Mutations in a minibinder against a CPA2 antiporter regulatory subunit

The surface covered by the binder ran from a helical stretch of the target, through a short loop and across a group of beta strands. It was largely aliphatic, with charged side chains around its edges. The target was a potassium/proton antiporter regulatory subunit of the CPA2 family from Micrococcales, possibly a single domain of it.

Target sequence: MQITQTLLPGVGMRYDMTTARGVPLSVVVHREGQADLCVLDRDDPDDVRLQLALNEDEVDALAELLGAARIAEGLLDVTRAIPGLETARLAIEPGSPFAGHPLGSTRARTLTGCSIVAIVRGDDVVAAPGPDERLEAGDVLVVVGSATGIDQLRVRLQPA

Starting 90-residue binder: MEDEKITVAEFILELLEFEKKSKEIFFKALKAFARELANFLKDNNPKYSPEKTKNAKKKFEESFDYGYENGYSAFQLLQIFIDLFKDFLQ

All structures and outcomes here came from computational prediction, and none was measured experimentally. Each variant was made from and compared with the reference, the best design up to that point.

Phe75Leu, in the binder's fourth helix, was predicted to be neutral. The ring had lain against target Glu64 and Ile71, whereas the smaller leucine rested on Gly67. Binder Phe18 also lost contact with target Val120. The starting design remained the reference.

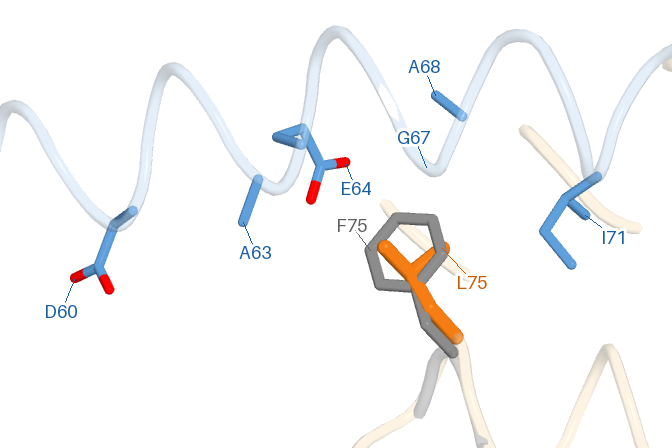
Phe75Leu near target Glu64, Gly67 and Ile71, with the old side chain in gray, the new one in orange and target residues in blue. Throughout, dashed lines are the polar contacts of just the one model drawn; the text goes by what most predictions agree on, which may be fewer bonds.

Phe75Met also left predicted affinity unchanged. The flexible methionine kept target Ile71 and exchanged Glu64 for Ala68, while binder Asp3 lost its contacts with target Leu90 and Arg154. This helical patch seemed to accept several hydrophobic shapes.

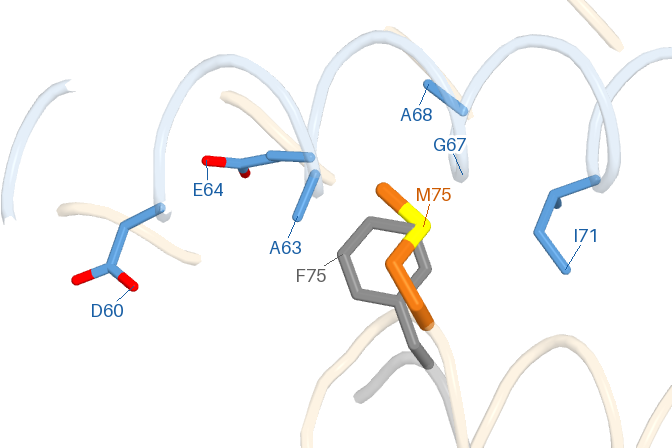
Phe75Met beside target Glu64, Ala68 and Ile71.

Leu89Gln, near the binder's C-terminus, made no difference to predicted binding. Leucine had packed against target Ala81, and the polar glutamine only grazed Val78, Ala81 and Ile82, suggesting that this peripheral contact mattered little.

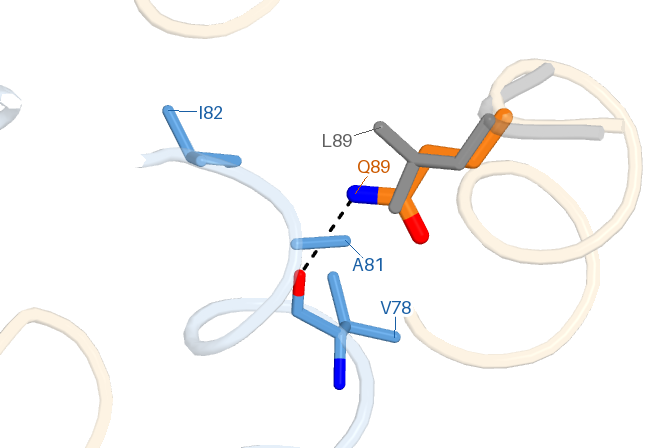
Leu89Gln with target Val78, Ala81 and Ile82.

Ala32Trp, in the second helix, was predicted to destabilize the complex. Tryptophan retained alanine's contact with target Ala128 and added Val117, but binder Phe18 lost target Val120 and binder Ile25 lost target Val125. The bulky indole may have pushed neighboring side chains off the strands. The mutation was discarded.

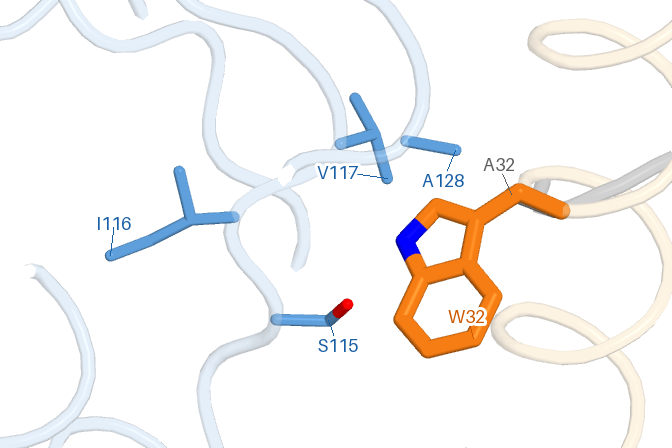
Ala32Trp near target Val117 and Ala128.

Glu4Lys, in the binder's short strand, was predicted to be neutral. It replaced a salt bridge to target Arg89 with a close pair of positive charges, but the backbone hydrogen bond to that residue survived. Binder Met1 now packed on Arg89, and Asp3 lost its packing on target Arg154. Backbone pairing may have mattered more here than charge.

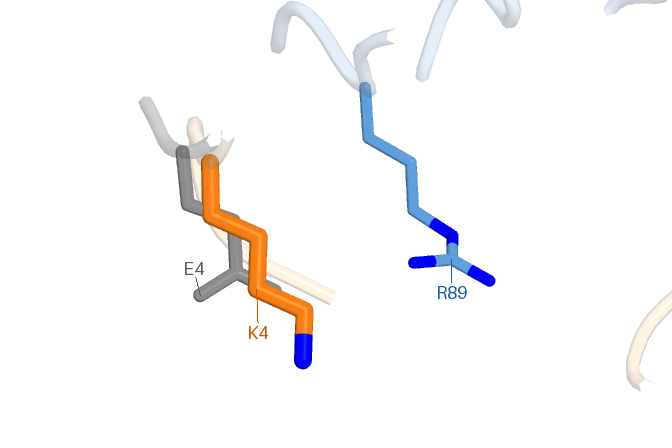
Glu4Lys next to target Arg89.

With Phe85Pro, predicted affinity stayed about level. Both side chains touched target Val78, although binder Ile82 lost target Leu75 and binder Lys86 lost its salt bridge to target Asp77. Proline usually disrupts helices, and was perhaps tolerated because it lay near the end of the chain.

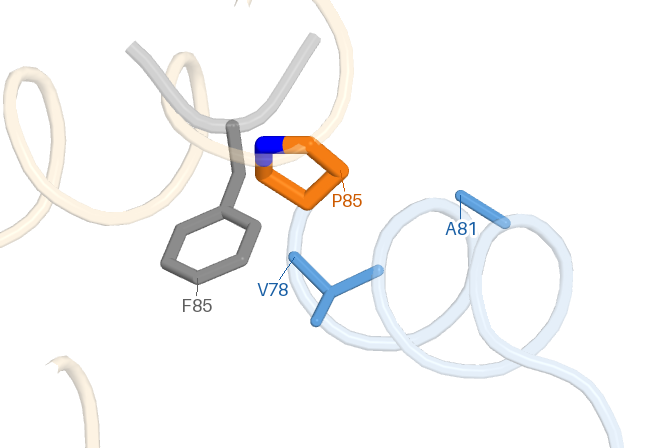
Phe85Pro beside target Val78 and Ala81.

Ala9Gly, in the first helix, had no appreciable effect on predicted binding. The alanine methyl had packed on target Leu75, while glycine made only glancing contact with Leu75 and Thr79. The methyl appeared dispensable.

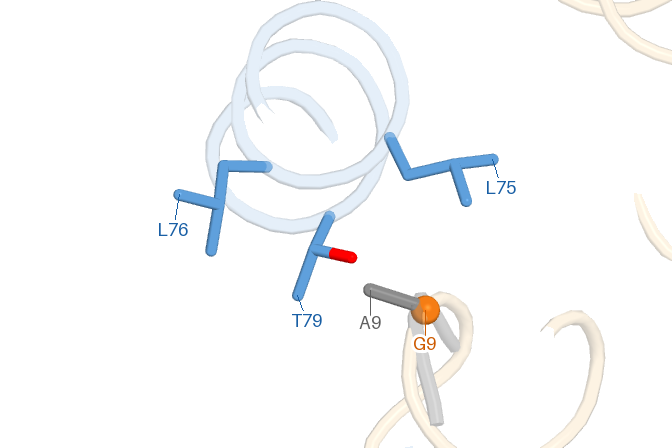
Ala9Gly facing target Leu75, Leu76 and Thr79.

Ile6Phe, Glu14Ser and Phe33Glu together were predicted to be strongly deleterious. In the reference, Ile6 paired with the backbone of target Thr87 and packed on Thr87 and Arg89, Glu14 formed a salt bridge with Arg89, and Phe33 covered Val117 and Val144. The variant could not be placed reliably on the target, so its contacts were unknown. A carboxylate facing valines was a plausible cause, but so were crowding at the strand and the missing salt bridge. The combination was dropped.

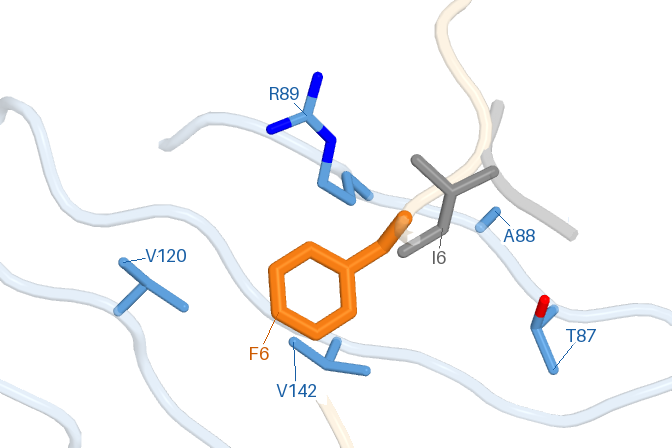
Ile6Phe, one of the three mutations, with target Thr87, Ala88 and Arg89.

Glu14Asp was predicted to be neutral. Although one methylene shorter, aspartate still formed the salt bridge with target Arg89, so either acid seemed to serve.

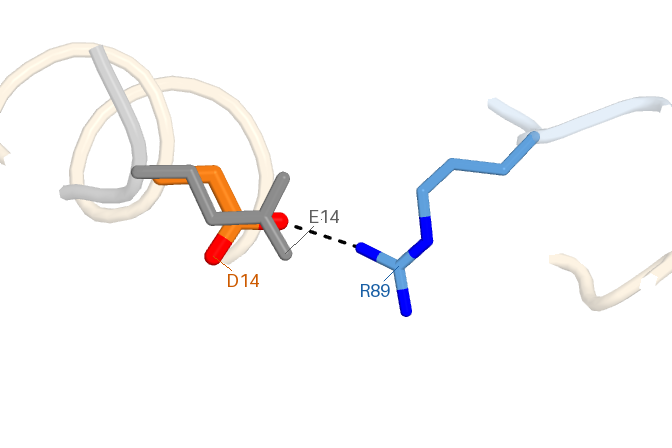
Glu14Asp beside target Arg89.

Leu37Ile, in the second helix, increased predicted affinity. Both isomers packed on target Leu85. Elsewhere, binder Leu13 gained target Leu75, while Asp3 lost its contacts with target Leu90 and Arg154. The beta-branched side chain may have subtly reseated the helices, though the contacts gave no clear explanation. This variant became the reference.

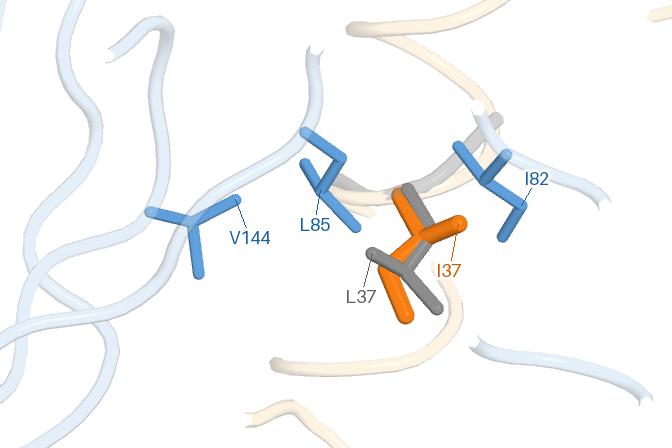
Leu37Ile among target Ile82, Leu85 and Val144.

Met1Ser was predicted to stabilize the complex. Methionine had made no persistent contact, whereas serine hydrogen-bonded to target Glu93, and binder Asp3 recovered its packing on target Leu90 and its salt bridge with Arg154. Hydrogen bonds from the backbone of binder Ile6 and Thr7 to target Thr87 were lost. A small polar residue probably suited this charged edge better. Ser1 joined Ile37 in the reference.

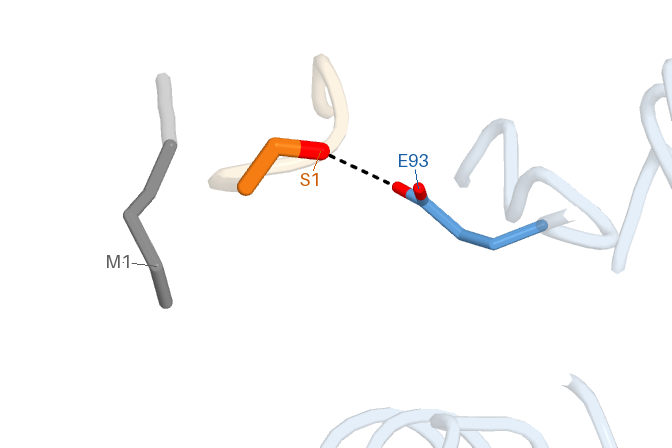
Met1Ser near target Glu93, with the old binder superposed on the new pose.

Ala34Phe left predicted binding essentially as it was. Neither residue made lasting contact with the target, which probably explained why the ring was tolerated. Binder Leu13 gained target Ala72, while Ser1 lost target Glu93 and Asp3 lost Leu90 and Ala91.

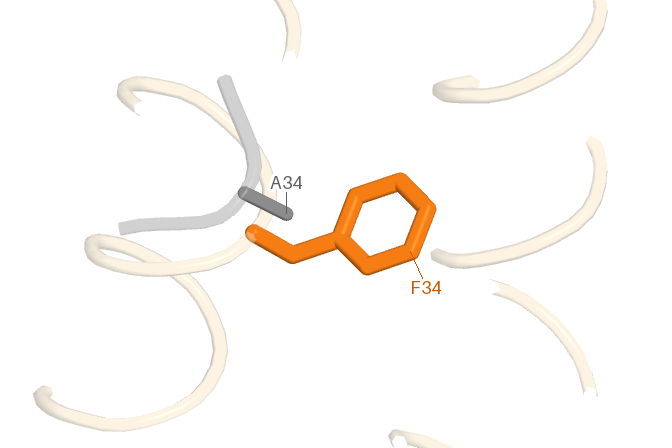
Ala34Phe, with no target residue close enough to be drawn.

Phe11Val, in the first helix, was predicted to be neutral. Valine kept target Thr87 and Val142 but no longer reached Val117. Binder Leu13 picked up target Ala72 and binder Lys86 picked up Val78, possibly offsetting that loss.

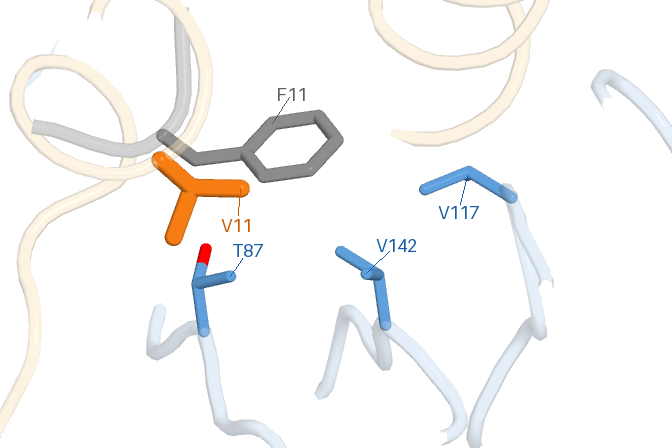
Phe11Val against target Thr87, Val117 and Val142.

Predicted affinity was similarly unaffected by Phe33Leu. Leucine only brushed target Val117 and Val144, which the ring had covered, and the hydrogen bonds from binder Ser1 to target Glu93 and from Asp3 to target Ala91 disappeared. Close aromatic packing seemed unnecessary here, at least with a nonpolar replacement. The reference was retained.

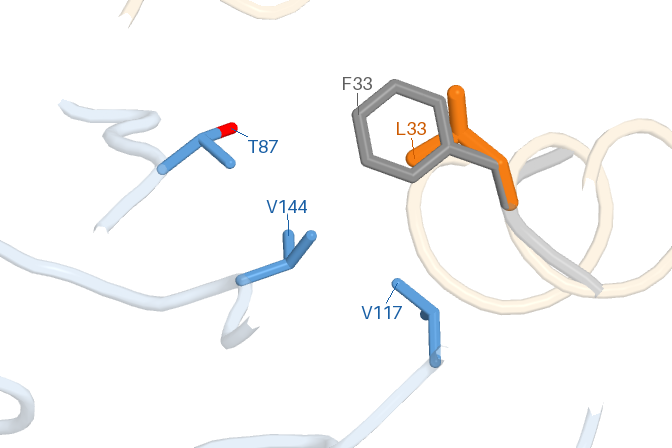
Phe33Leu near target Thr87, Val117 and Val144.

With Val8Pro, Phe11Ala and Phe18Trp combined, predicted binding was much stronger. Pro8, at the start of the first helix where proline is readily accommodated, kept valine's contacts with target Thr79 and Leu85 and added Glu86 and Thr87. Ala11 retained Thr87 but gave up Val117 and Val142. Where Phe18 had touched only Val125, Trp18 spread over target Ala118, Val120, Val125 and Val142.

The backbone of binder Ile6 and Thr7 also regained its hydrogen bonds to target Thr87, and Leu13 reached target Ala72, while Ser1 lost Glu93. Moving bulk along the helix may have let it sit closer to the strands, but no mutation could be credited alone. All three entered the reference.

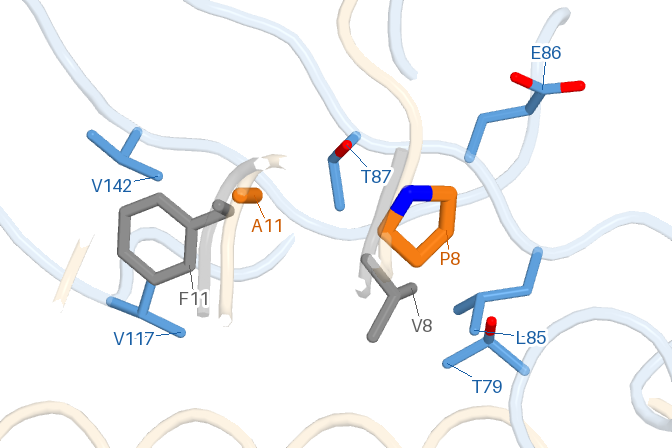
Val8Pro and Phe11Ala with target Thr79, Leu85, Glu86, Thr87, Val117 and Val142.

Leu41Val, Phe81Met and Ile82Leu were jointly predicted to be neutral. Val41 still packed on target Ile82, but Met81 did not maintain the ring's contact with target Leu75. Binder Leu82 kept target Ile71, Gly74 and Leu75 and added Val78, which binder Leu89 lost. These hydrophobic exchanges may have balanced out, and they were not kept.

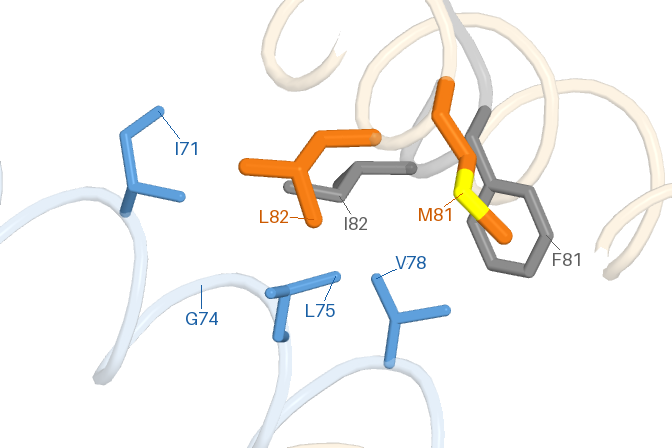
Ile82Leu and Phe81Met along target Ile71, Gly74, Leu75 and Val78.

Phe75Met, now made in the updated reference, again left predicted affinity about the same. Methionine preserved the contacts with target Gly67, Ala68 and Ile71 and lost Glu64, while binder Gln79 gained Ile71. As before, the site did not appear to require a ring.

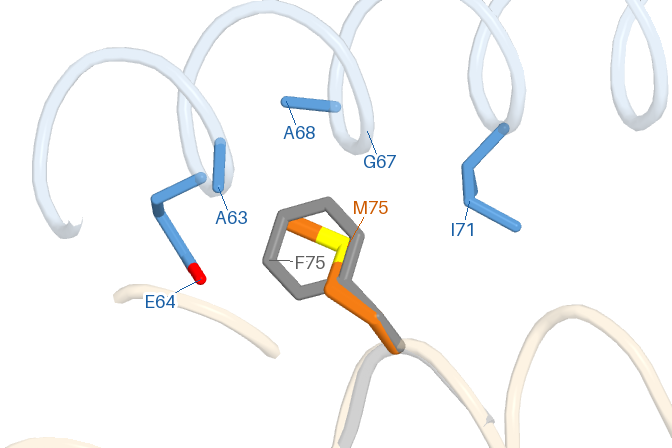
Phe75Met over target Glu64, Gly67, Ala68 and Ile71.

Trp18Val was predicted to be neutral. The indole's packing across target Ala118, Val120, Val125 and Val142 shrank to a faint contact with Val125, so the contacts did not explain the outcome. The result argued against attributing the earlier large gain to tryptophan alone. The reference kept Trp18.

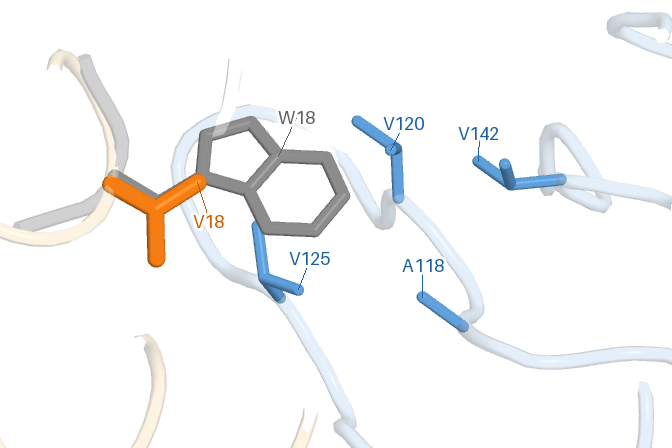
Trp18Val above target Ala118, Val120, Val125 and Val142.

The best design overall carried Met1Ser, Val8Pro, Phe11Ala, Phe18Trp and Leu37Ile. Its predicted binding was much stronger than that of the starting design, and its interface was modelled with confidence.

Final sequence: SEDEKITPAEAILELLEWEKKSKEIFFKALKAFAREIANFLKDNNPKYSPEKTKNAKKKFEESFDYGYENGYSAFQLLQIFIDLFKDFLQ

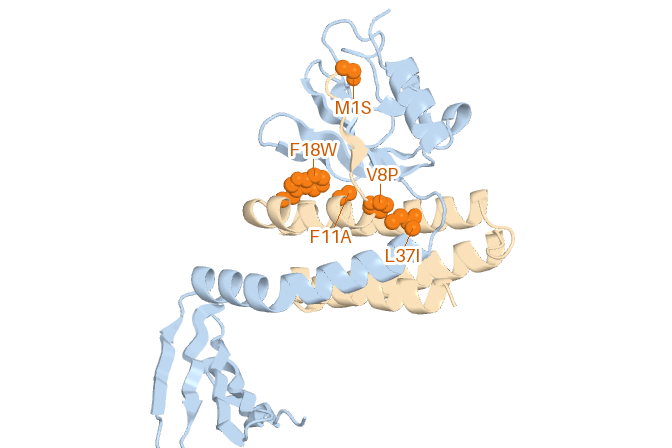
The final complex, with the target in pale blue, the binder in pale orange and side chains differing from the start as orange spheres.

The predictions favored a binder that paired a short strand with target Thr87 and Arg89, through positions 4 and 6, and covered the surfaces on either side with nonpolar side chains. Binder Ile12, Leu13, Phe75, Leu78, Phe81 and Ile82 lined the target helix around Ile71 and Leu75. Ile37, Phe40 and Leu41 covered the loop bearing target Ile82 and Leu85, and Trp18, Ile25 and Phe33 lay on the valine-rich strands. Isoleucine was preferred to leucine at 37, and Pro8, Ala11 and Trp18 were favored as a set, while positions 11, 18, 33 and 75 each accepted a smaller hydrophobic residue.

At the edges, the favored design had a small polar residue at position 1, although its hydrogen bond to target Glu93 did not persist. Acids faced the target's arginines: Asp3 at Arg154, Glu4 and Glu14 at Arg89, and Glu36 at Arg109. The charge at position 4 was dispensable, and many other contacts, including those of Phe40 and Glu36, were never tested by mutation. The predictions argued against a bulky residue at 32, opposite target Ala128, and against combining a ring at 6, loss of the acid at 14 and a negative charge at 33.